Designing a minibinder for a TIGR03067 domain-containing protein

How can a small helical protein grip a surface where oily side chains lie among charged and polar ones? It must cover the oily parts without stranding polar groups away from water. That is the problem posed by this site on a TIGR03067 domain-containing protein from a Bacteroidota bacterium.

Target sequence: MKLDGSWNAVDAQLGGQHIDEQYISEITLVVQNDNYESIFGGKIDKGTVKYFPYSIPMAVDMAATEGPNSGKIIKAIYKSSGGYLFVCYNITEGDRPKTFVSTPENQFYLVRYKRAQK

Starting binder, 68 residues: MESERRRRLAAELRALADRVEREVSSPAAFFVSQFANIIASSRDDDEERFEERAEFVLRALRRLLDQQ

Modelled complex:
Amino acid sequence: MKLDGSWNAVDAQLGGQHIDEQYISEITLVVQNDNYESIFGGKIDKGTVKYFPYSIPMAVDMAATEGPNSGKIIKAIYKSSGGYLFVCYNITEGDRPKTFVSTPENQFYLVRYKRAQK
Amino acid sequence: MESERRRRLAAELRALADRVEREVSSPAAFFVSQFANIIASSRDDDEERFEERAEFVLRALRRLLDQQ
């Protein structure tokens, strides 16, 4: 399973804190081939994706290629469930998440995406 | 009719977010500083919810500055 497509957030948590619905429309992910663009609050993070398709959960690395985080890697897991794409990112540059749970202690960024209309 | 406490918290969020963006180079700094600016610009009339989220994010920003 690949992440290729345009995705709009319908729910998101950062460090266990839900992001208000009024700002959810400003959270998007676009993946095309091995490239991504992630938007959060009007700022763009761009880079490349590397898949680990035999990992359980399925895993992806997002390696920033532009901006102040260039050369840094966000380790994530993902799944498709109920017509939604779930992605759990460890934004601390630490170990890959093992579960789709965001807490103050782990500081995971957990997003539920719906495929955007193309 | 924005309370003085709300205005003070919004200003502190913006100030610390700007400082984190200048001084800390990490994915966490990118996301937490953007979240701080979102909360600071919020027009949410729920004062208690605003204060709770603002204080949580301020602690996260301070932690990022202390651990660089």

All structures and outcomes here are computed, and no affinity has been measured. Each mutant is compared with its parent, the best design up to that point. Substitutions are always in the binder, and target residues are identified as such.

At the start, the binder's second helix lays Phe31 and Phe35 on a hydrophobic patch around target Phe40, while Arg49 and Arg53 on its third helix pair with target Asp20.

Problem: What do Ser26→Trp and Asp44→Met together do to predicted affinity?

Solution: They lower it. Both loop residues sit at the rim, Ser26 grazing target Asn69 and Glu93, and Asp44 grazing target Gln22. The mutant cannot be placed reliably. Large oily groups may suit these polar edges poorly, but neither substitution can be singled out.

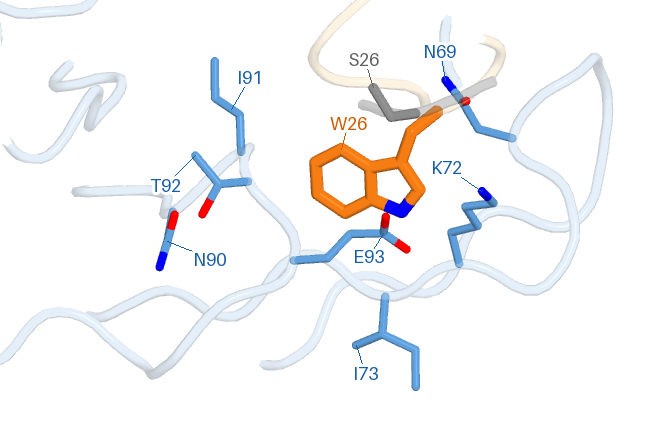
Ser26→Trp, overlaid on the parent's pose near target Asn69 and Glu93, with the old side chain gray, the new one orange and target residues blue. Throughout, dashed lines are the polar contacts of just the one model drawn; the text follows the consensus of the predictions, so the two can differ.

Problem: Do Gln34→Leu and Arg49→Lys strengthen predicted binding?

Solution: No, it weakens. In the parent, Gln34 lies against target Phe40 and Lys43, and Arg49 forms a salt bridge with target Asp20. Leucine gives up an amide and lysine shortens the charge's reach. Either could matter, and the mutant's pose is too uncertain to tell.

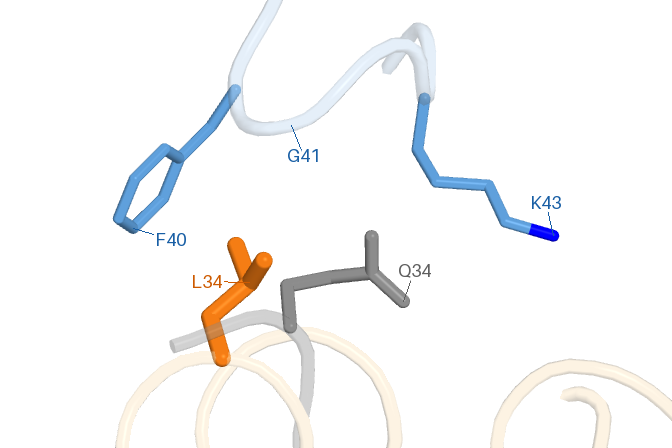
Gln34→Leu with target Phe40, Gly41 and Lys43.

Problem: Give a verdict on Ala60→Arg: tighter, looser or the same?

Solution: Looser, by prediction. Ala60, on the third helix, has no consistent target contact, and the mutant has no dependable pose, so contacts cannot explain the loss.

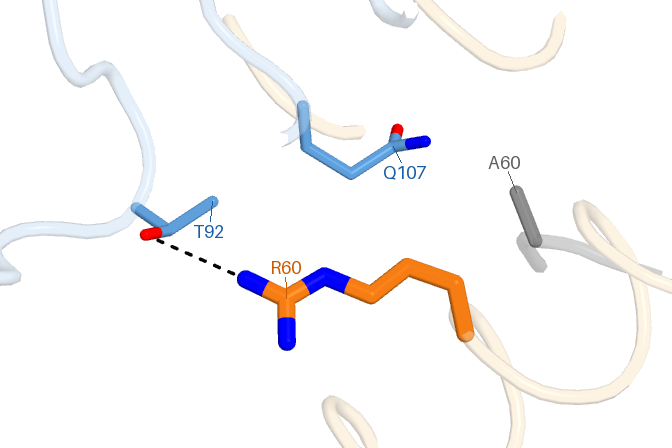
Ala60→Arg with target Thr92 and Gln107.

Problem: Does the Phe35→Met mutant outperform the parent?

Solution: No, it is predicted to underperform. Phe35 rests on target Leu14, Gln17, Ile19 and Phe40, and the mutant finds no convincing pose. A flexible chain probably cannot fill the space of a flat ring.

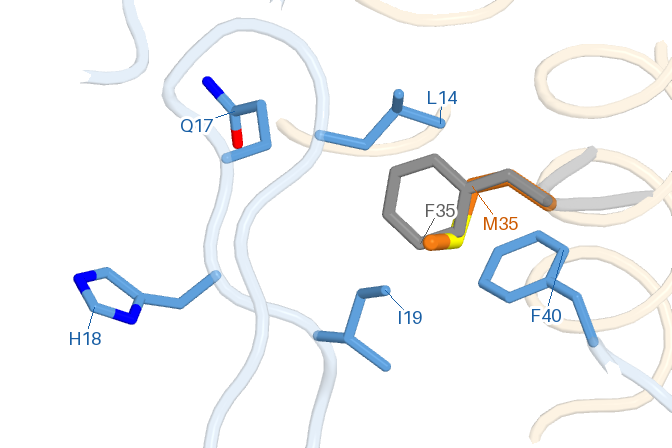
Phe35→Met, overlaid on the parent's pose, with target Leu14, Ile19 and Phe40.

Problem: What does Phe31→Tyr do to predicted affinity?

Solution: It raises it greatly. The ring keeps its contacts with target Phe40, Ile91 and Tyr109, and the new hydroxyl hydrogen-bonds to target Ser38. Binder Ile38 also reaches target Phe40. Tyrosine seems to suit a hydrophobic pocket with a polar edge. This mutant becomes the parent.

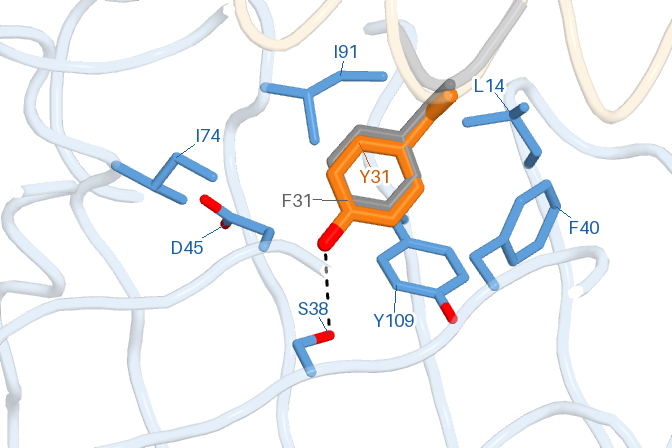
Phe31→Tyr with target Ser38, Phe40, Ile91 and Tyr109.

Problem: Does Ser26→Arg strengthen the binder's predicted hold?

Solution: No, it becomes much weaker. Serine only brushes target Asn69 and Glu93. Arginine might seem a good partner for that glutamate, but no trustworthy pose emerges. The loop may need a small residue just before the second helix.

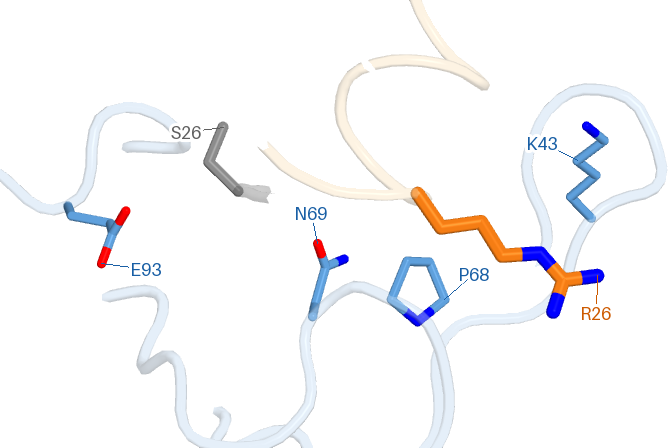
Ser26→Arg, overlaid on the parent's pose, with target Lys43, Asn69 and Glu93.

Problem: Give a verdict on Phe35→Tyr with Ile38→Met: tighter, looser or the same?

Solution: Tighter, as modelled. Tyr35 stays on target Leu14, Ile19 and Phe40, trades target Gln17 for Tyr23, and hydrogen-bonds to the target's Asp20 backbone. Met38 keeps isoleucine's contacts with target Tyr23 and Phe40, exchanging target Asp20 for Gly41. Binder Ser25 and Arg53 lose hydrogen bonds, while Ser26 and Phe30 gain packing. The credit cannot be divided, and both substitutions carry forward.

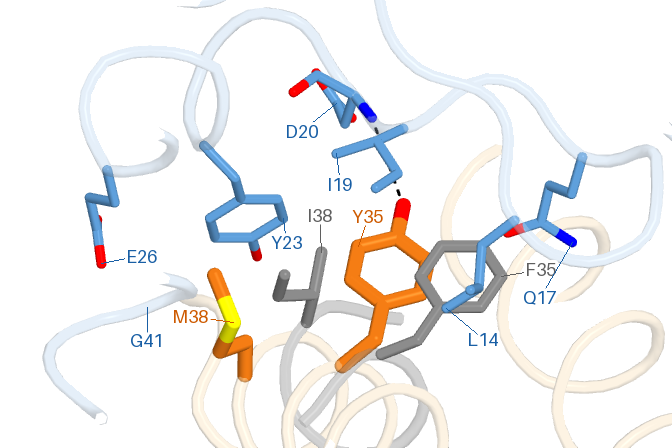
Phe35→Tyr and Ile38→Met with target Ile19, Asp20, Tyr23 and Gly41.

Problem: Does the Met38→Leu mutant outperform the parent?

Solution: No, its predicted binding is weaker. Leucine touches the same target residues, Tyr23, Phe40 and Gly41. Elsewhere, binder Tyr31 gains a hydrogen bond to target Asp45 and binder Phe30 leaves target Asn69. These changes explain little, though unbranched methionine may fit the surface more closely.

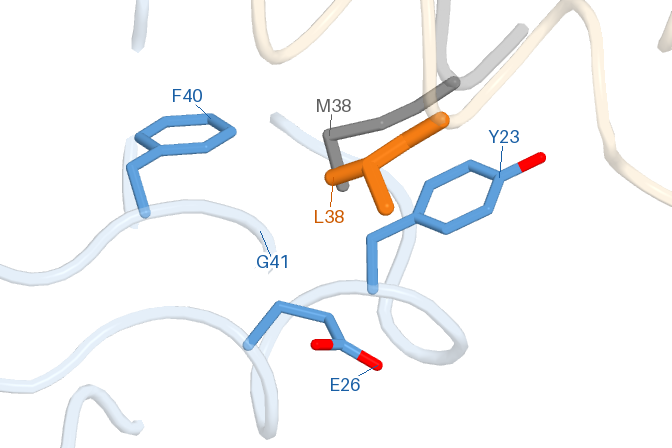
Met38→Leu with target Tyr23, Phe40 and Gly41.

Problem: What does Ala60→Arg do to the current parent's predicted affinity?

Solution: Nothing meaningful. Alanine just grazes target Gln107, whereas arginine lies against it and forms a hydrogen bond. Binder Ser26, Phe30 and Val32 lose some packing, which may offset the gain. The parent is retained.

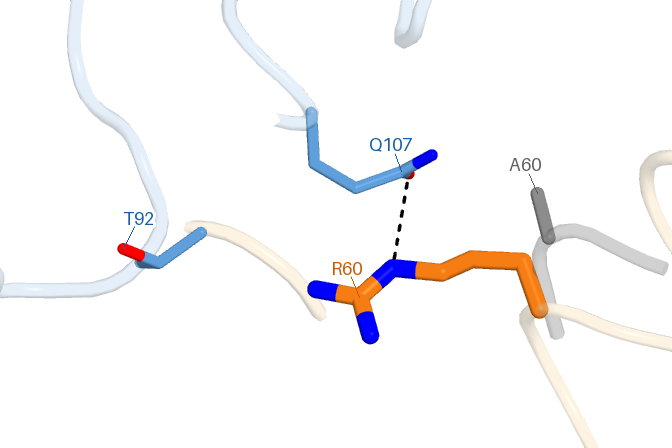
Ala60→Arg with target Thr92 and Gln107.

Problem: Does Pro27→Lys strengthen predicted binding?

Solution: No, it weakens sharply. Proline opens the second helix, nestled among target Asn69, Lys72, Ile74, Ile91 and Glu93. Lysine adds a salt bridge to target Asp45 and a hydrogen bond to target Tyr36, but both it and binder Ala28 lose packing against target Ile91. The new polar bonds apparently cannot replace a compact, rigid fit.

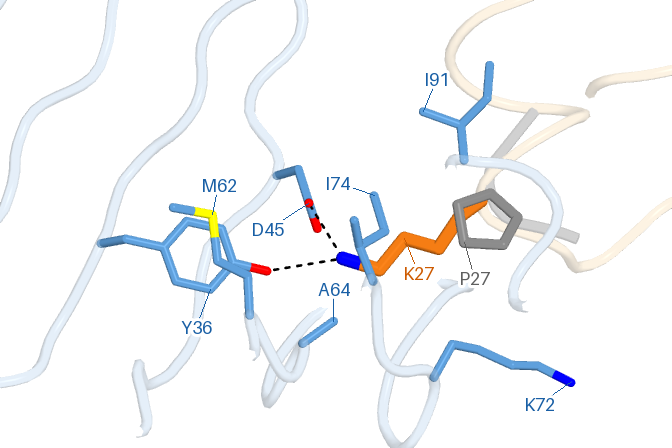
Pro27→Lys with target Tyr36, Asp45, Ile74 and Ile91.

Problem: Give a verdict on Arg49→Asn: tighter, looser or the same?

Solution: Much looser, by prediction. Arg49 only skims target Asp20 in this parent, and asparagine has no lasting target contact. The binder shifts, and its Ser42 loses a hydrogen bond to target Tyr23. A long, positive side chain may help orient the binder even without close contact.

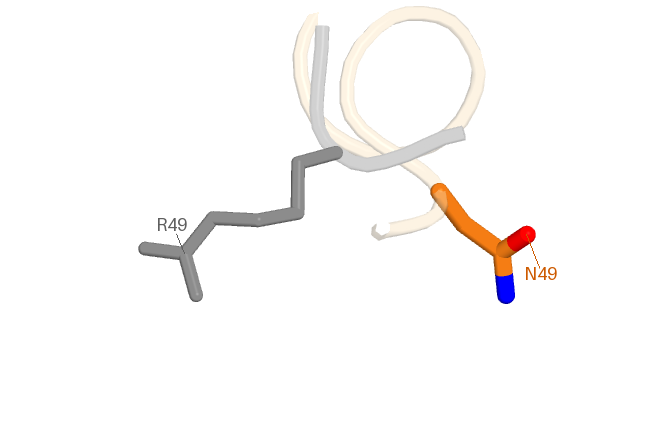
Arg49→Asn, with the parent overlaid on the new pose and no target residue near enough to draw.

Problem: Does the mutant with Ser26→Gln and Phe56→Leu outperform the parent?

Solution: No, it is expected to underperform. Gln26 keeps target Thr92 but loses Glu93, while Leu56, on the third helix, keeps target Gln17 but loses Gly16. Both contacts shrink, so either substitution could be responsible.

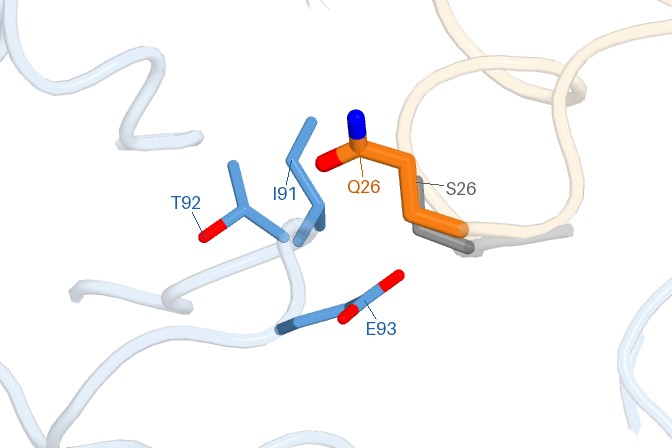
Ser26→Gln with target Ile91, Thr92 and Glu93.

Problem: What does Tyr31→Thr do to predicted affinity?

Solution: It lowers it steeply. Tyr31 packs against target Leu14, Phe40, Ile91 and Tyr109 and hydrogen-bonds to target Ser38. The mutant has no reliable pose. Threonine retains a hydroxyl but is probably too short to fill the pocket.

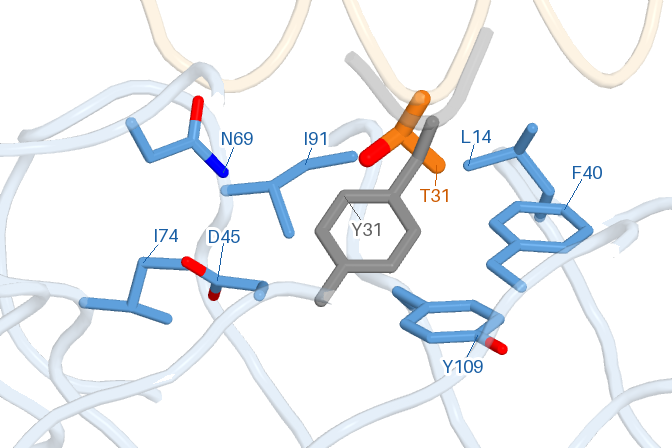
Tyr31→Thr with target Leu14, Phe40, Ile91 and Tyr109.

Problem: Does Ile39→Arg strengthen predicted binding?

Solution: No, it stays roughly level. Ile39, on the second helix, hardly meets target Gln17 and Tyr23. Arginine forms a salt bridge with target Asp20, while binder Phe30 rearranges its contacts. With binder arginines already near that aspartate, another may add little. The parent stays.

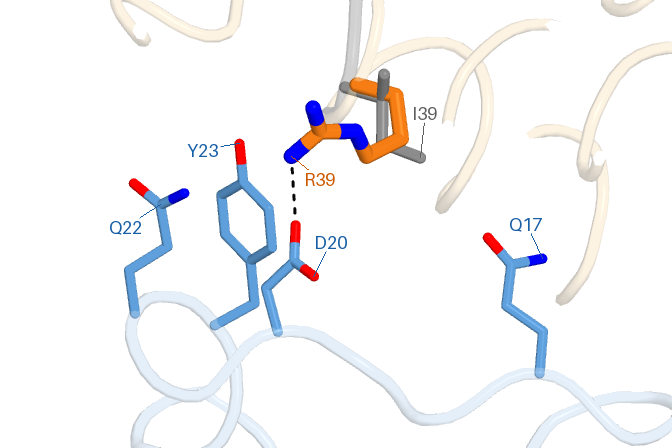
Ile39→Arg with target Gln17, Asp20 and Tyr23.

Problem: Give a verdict on Val57→Ser: tighter, looser or the same?

Solution: Tighter, as computed. Either side chain at this third-helix position merely grazes target Gln17, so the effect is probably indirect. Binder Phe30 moves from target Ile44 and Asp45 to Phe40, binder Tyr35 gains target Gln17, and binder Leu64 gains target Gln107. Tyr31 loses its hydrogen bond to target Ser38, suggesting that bond is dispensable. This mutant becomes the parent.

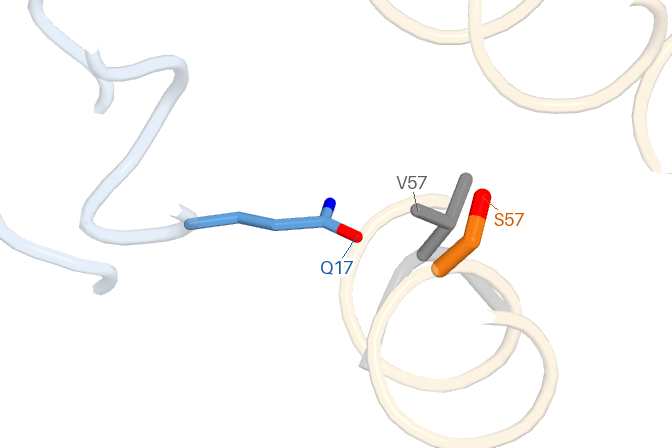
Val57→Ser with target Gln17.

Problem: Does the Phe56→Gln mutant outperform the parent?

Solution: No, they are predicted to perform alike. Phenylalanine covers target Gly16, Gln17 and Pro104, whereas glutamine touches only target Gln17. The ring's extra coverage seems to be worth little. The parent keeps Phe56.

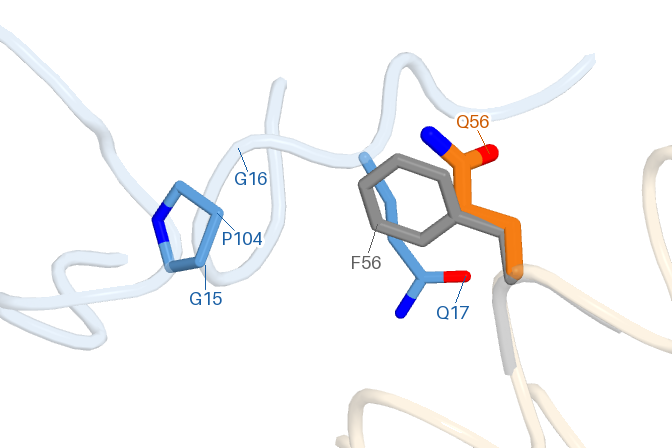
Phe56→Gln with target Gly16, Gln17 and Pro104.

Problem: What does Ala60→Arg do to predicted affinity now that Ser57 is present?

Solution: It lowers it. Alanine has no stable target contact, while arginine packs against target Leu14, Gln17 and Gln107 and hydrogen-bonds to the target's Gln17 and Leu14 backbone. Binder Pro27 loses target Asn69, and binder Phe30 slips off target Phe40. The new contacts do not explain the loss, and arginine here has helped none of these parents.

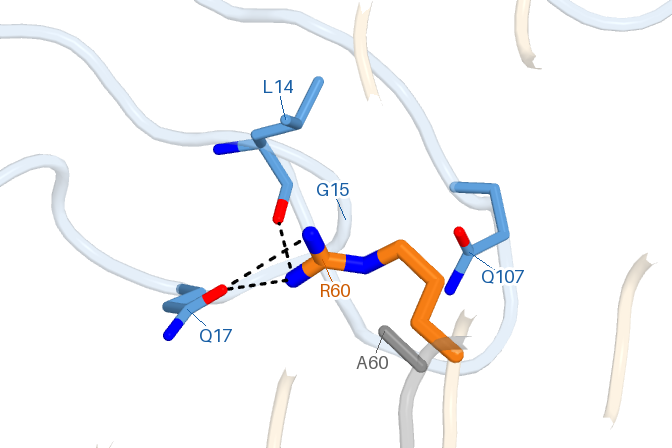
Ala60→Arg with target Leu14, Gln17 and Gln107.

Problem: Does Tyr35→Met strengthen predicted binding?

Solution: No, it becomes far weaker. Tyr35 spans target Leu14, Gln17, Ile19, Tyr23 and Phe40 and hydrogen-bonds to the target's Asp20 backbone. The mutant cannot be positioned with confidence. Methionine also fares poorly in place of phenylalanine, so the ring is the likely requirement.

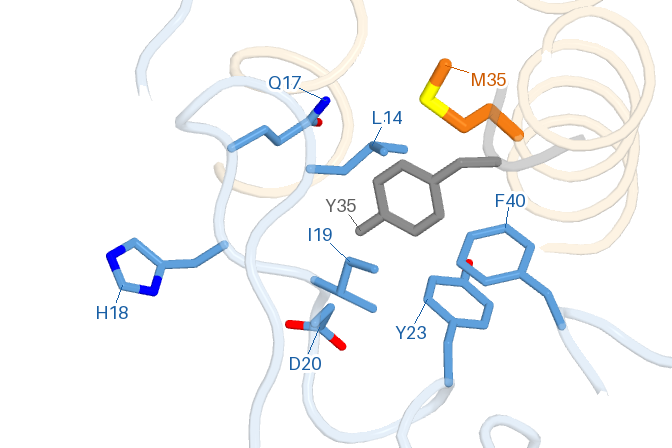
Tyr35→Met, overlaid on the parent's pose, with target Ile19, Asp20, Tyr23 and Phe40.

Problem: Give a verdict on Arg6→Gln with Phe56→Gln: tighter, looser or the same?

Solution: Much looser, by prediction, with no credible pose. Phe56→Gln alone makes little difference to this parent, which implicates Arg6→Gln or the combination. Arg6, on the first helix, has no regular target contact, so any effect may come through the binder's fold or charge.

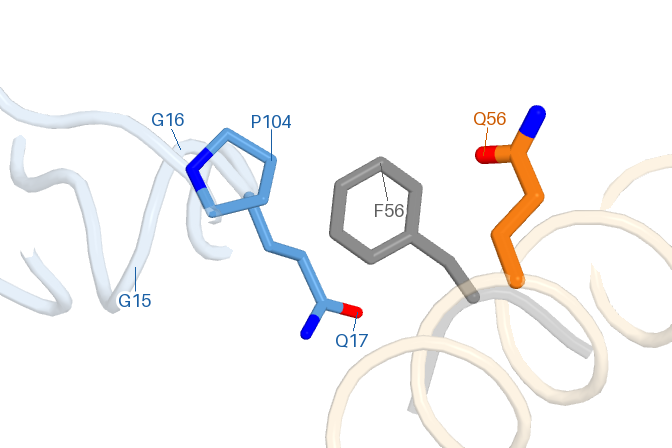
Phe56→Gln, overlaid on the parent's pose, with target Gly16, Gln17 and Pro104.

The best design overall carries Phe31→Tyr, Phe35→Tyr, Ile38→Met and Val57→Ser. It has a confidently modelled interface and is predicted to bind far better than the starting design.

Final sequence: MESERRRRLAAELRALADRVEREVSSPAAFYVSQYANMIASSRDDDEERFEERAEFSLRALRRLLDQQ

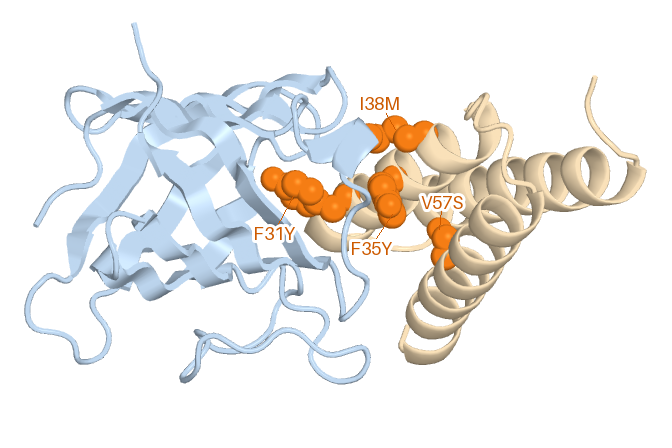
The final complex, with the target pale blue, the binder pale orange and side chains that differ from the start as orange spheres.

The predictions favor a binder whose second helix covers the target's Leu14, Ile19, Tyr23, Phe40, Ile91 and Tyr109. Binder positions 31 and 35 carry this interface and call for aromatic rings, with tyrosine preferred at 31 and, alongside Met38, at 35. Methionine does better than leucine at 38. The helix is best opened by small Ser26 and rigid Pro27, next to target Ile91. On the third helix, the predictions favor Arg49 facing target Asp20, serine at 57 and alanine at 60, while 56 tolerates glutamine.

They argue against removing either central ring, enlarging residue 26, or trading close packing for charge at 27. Extra arginines at 39 or 60 make new polar contacts but bring no predicted gain.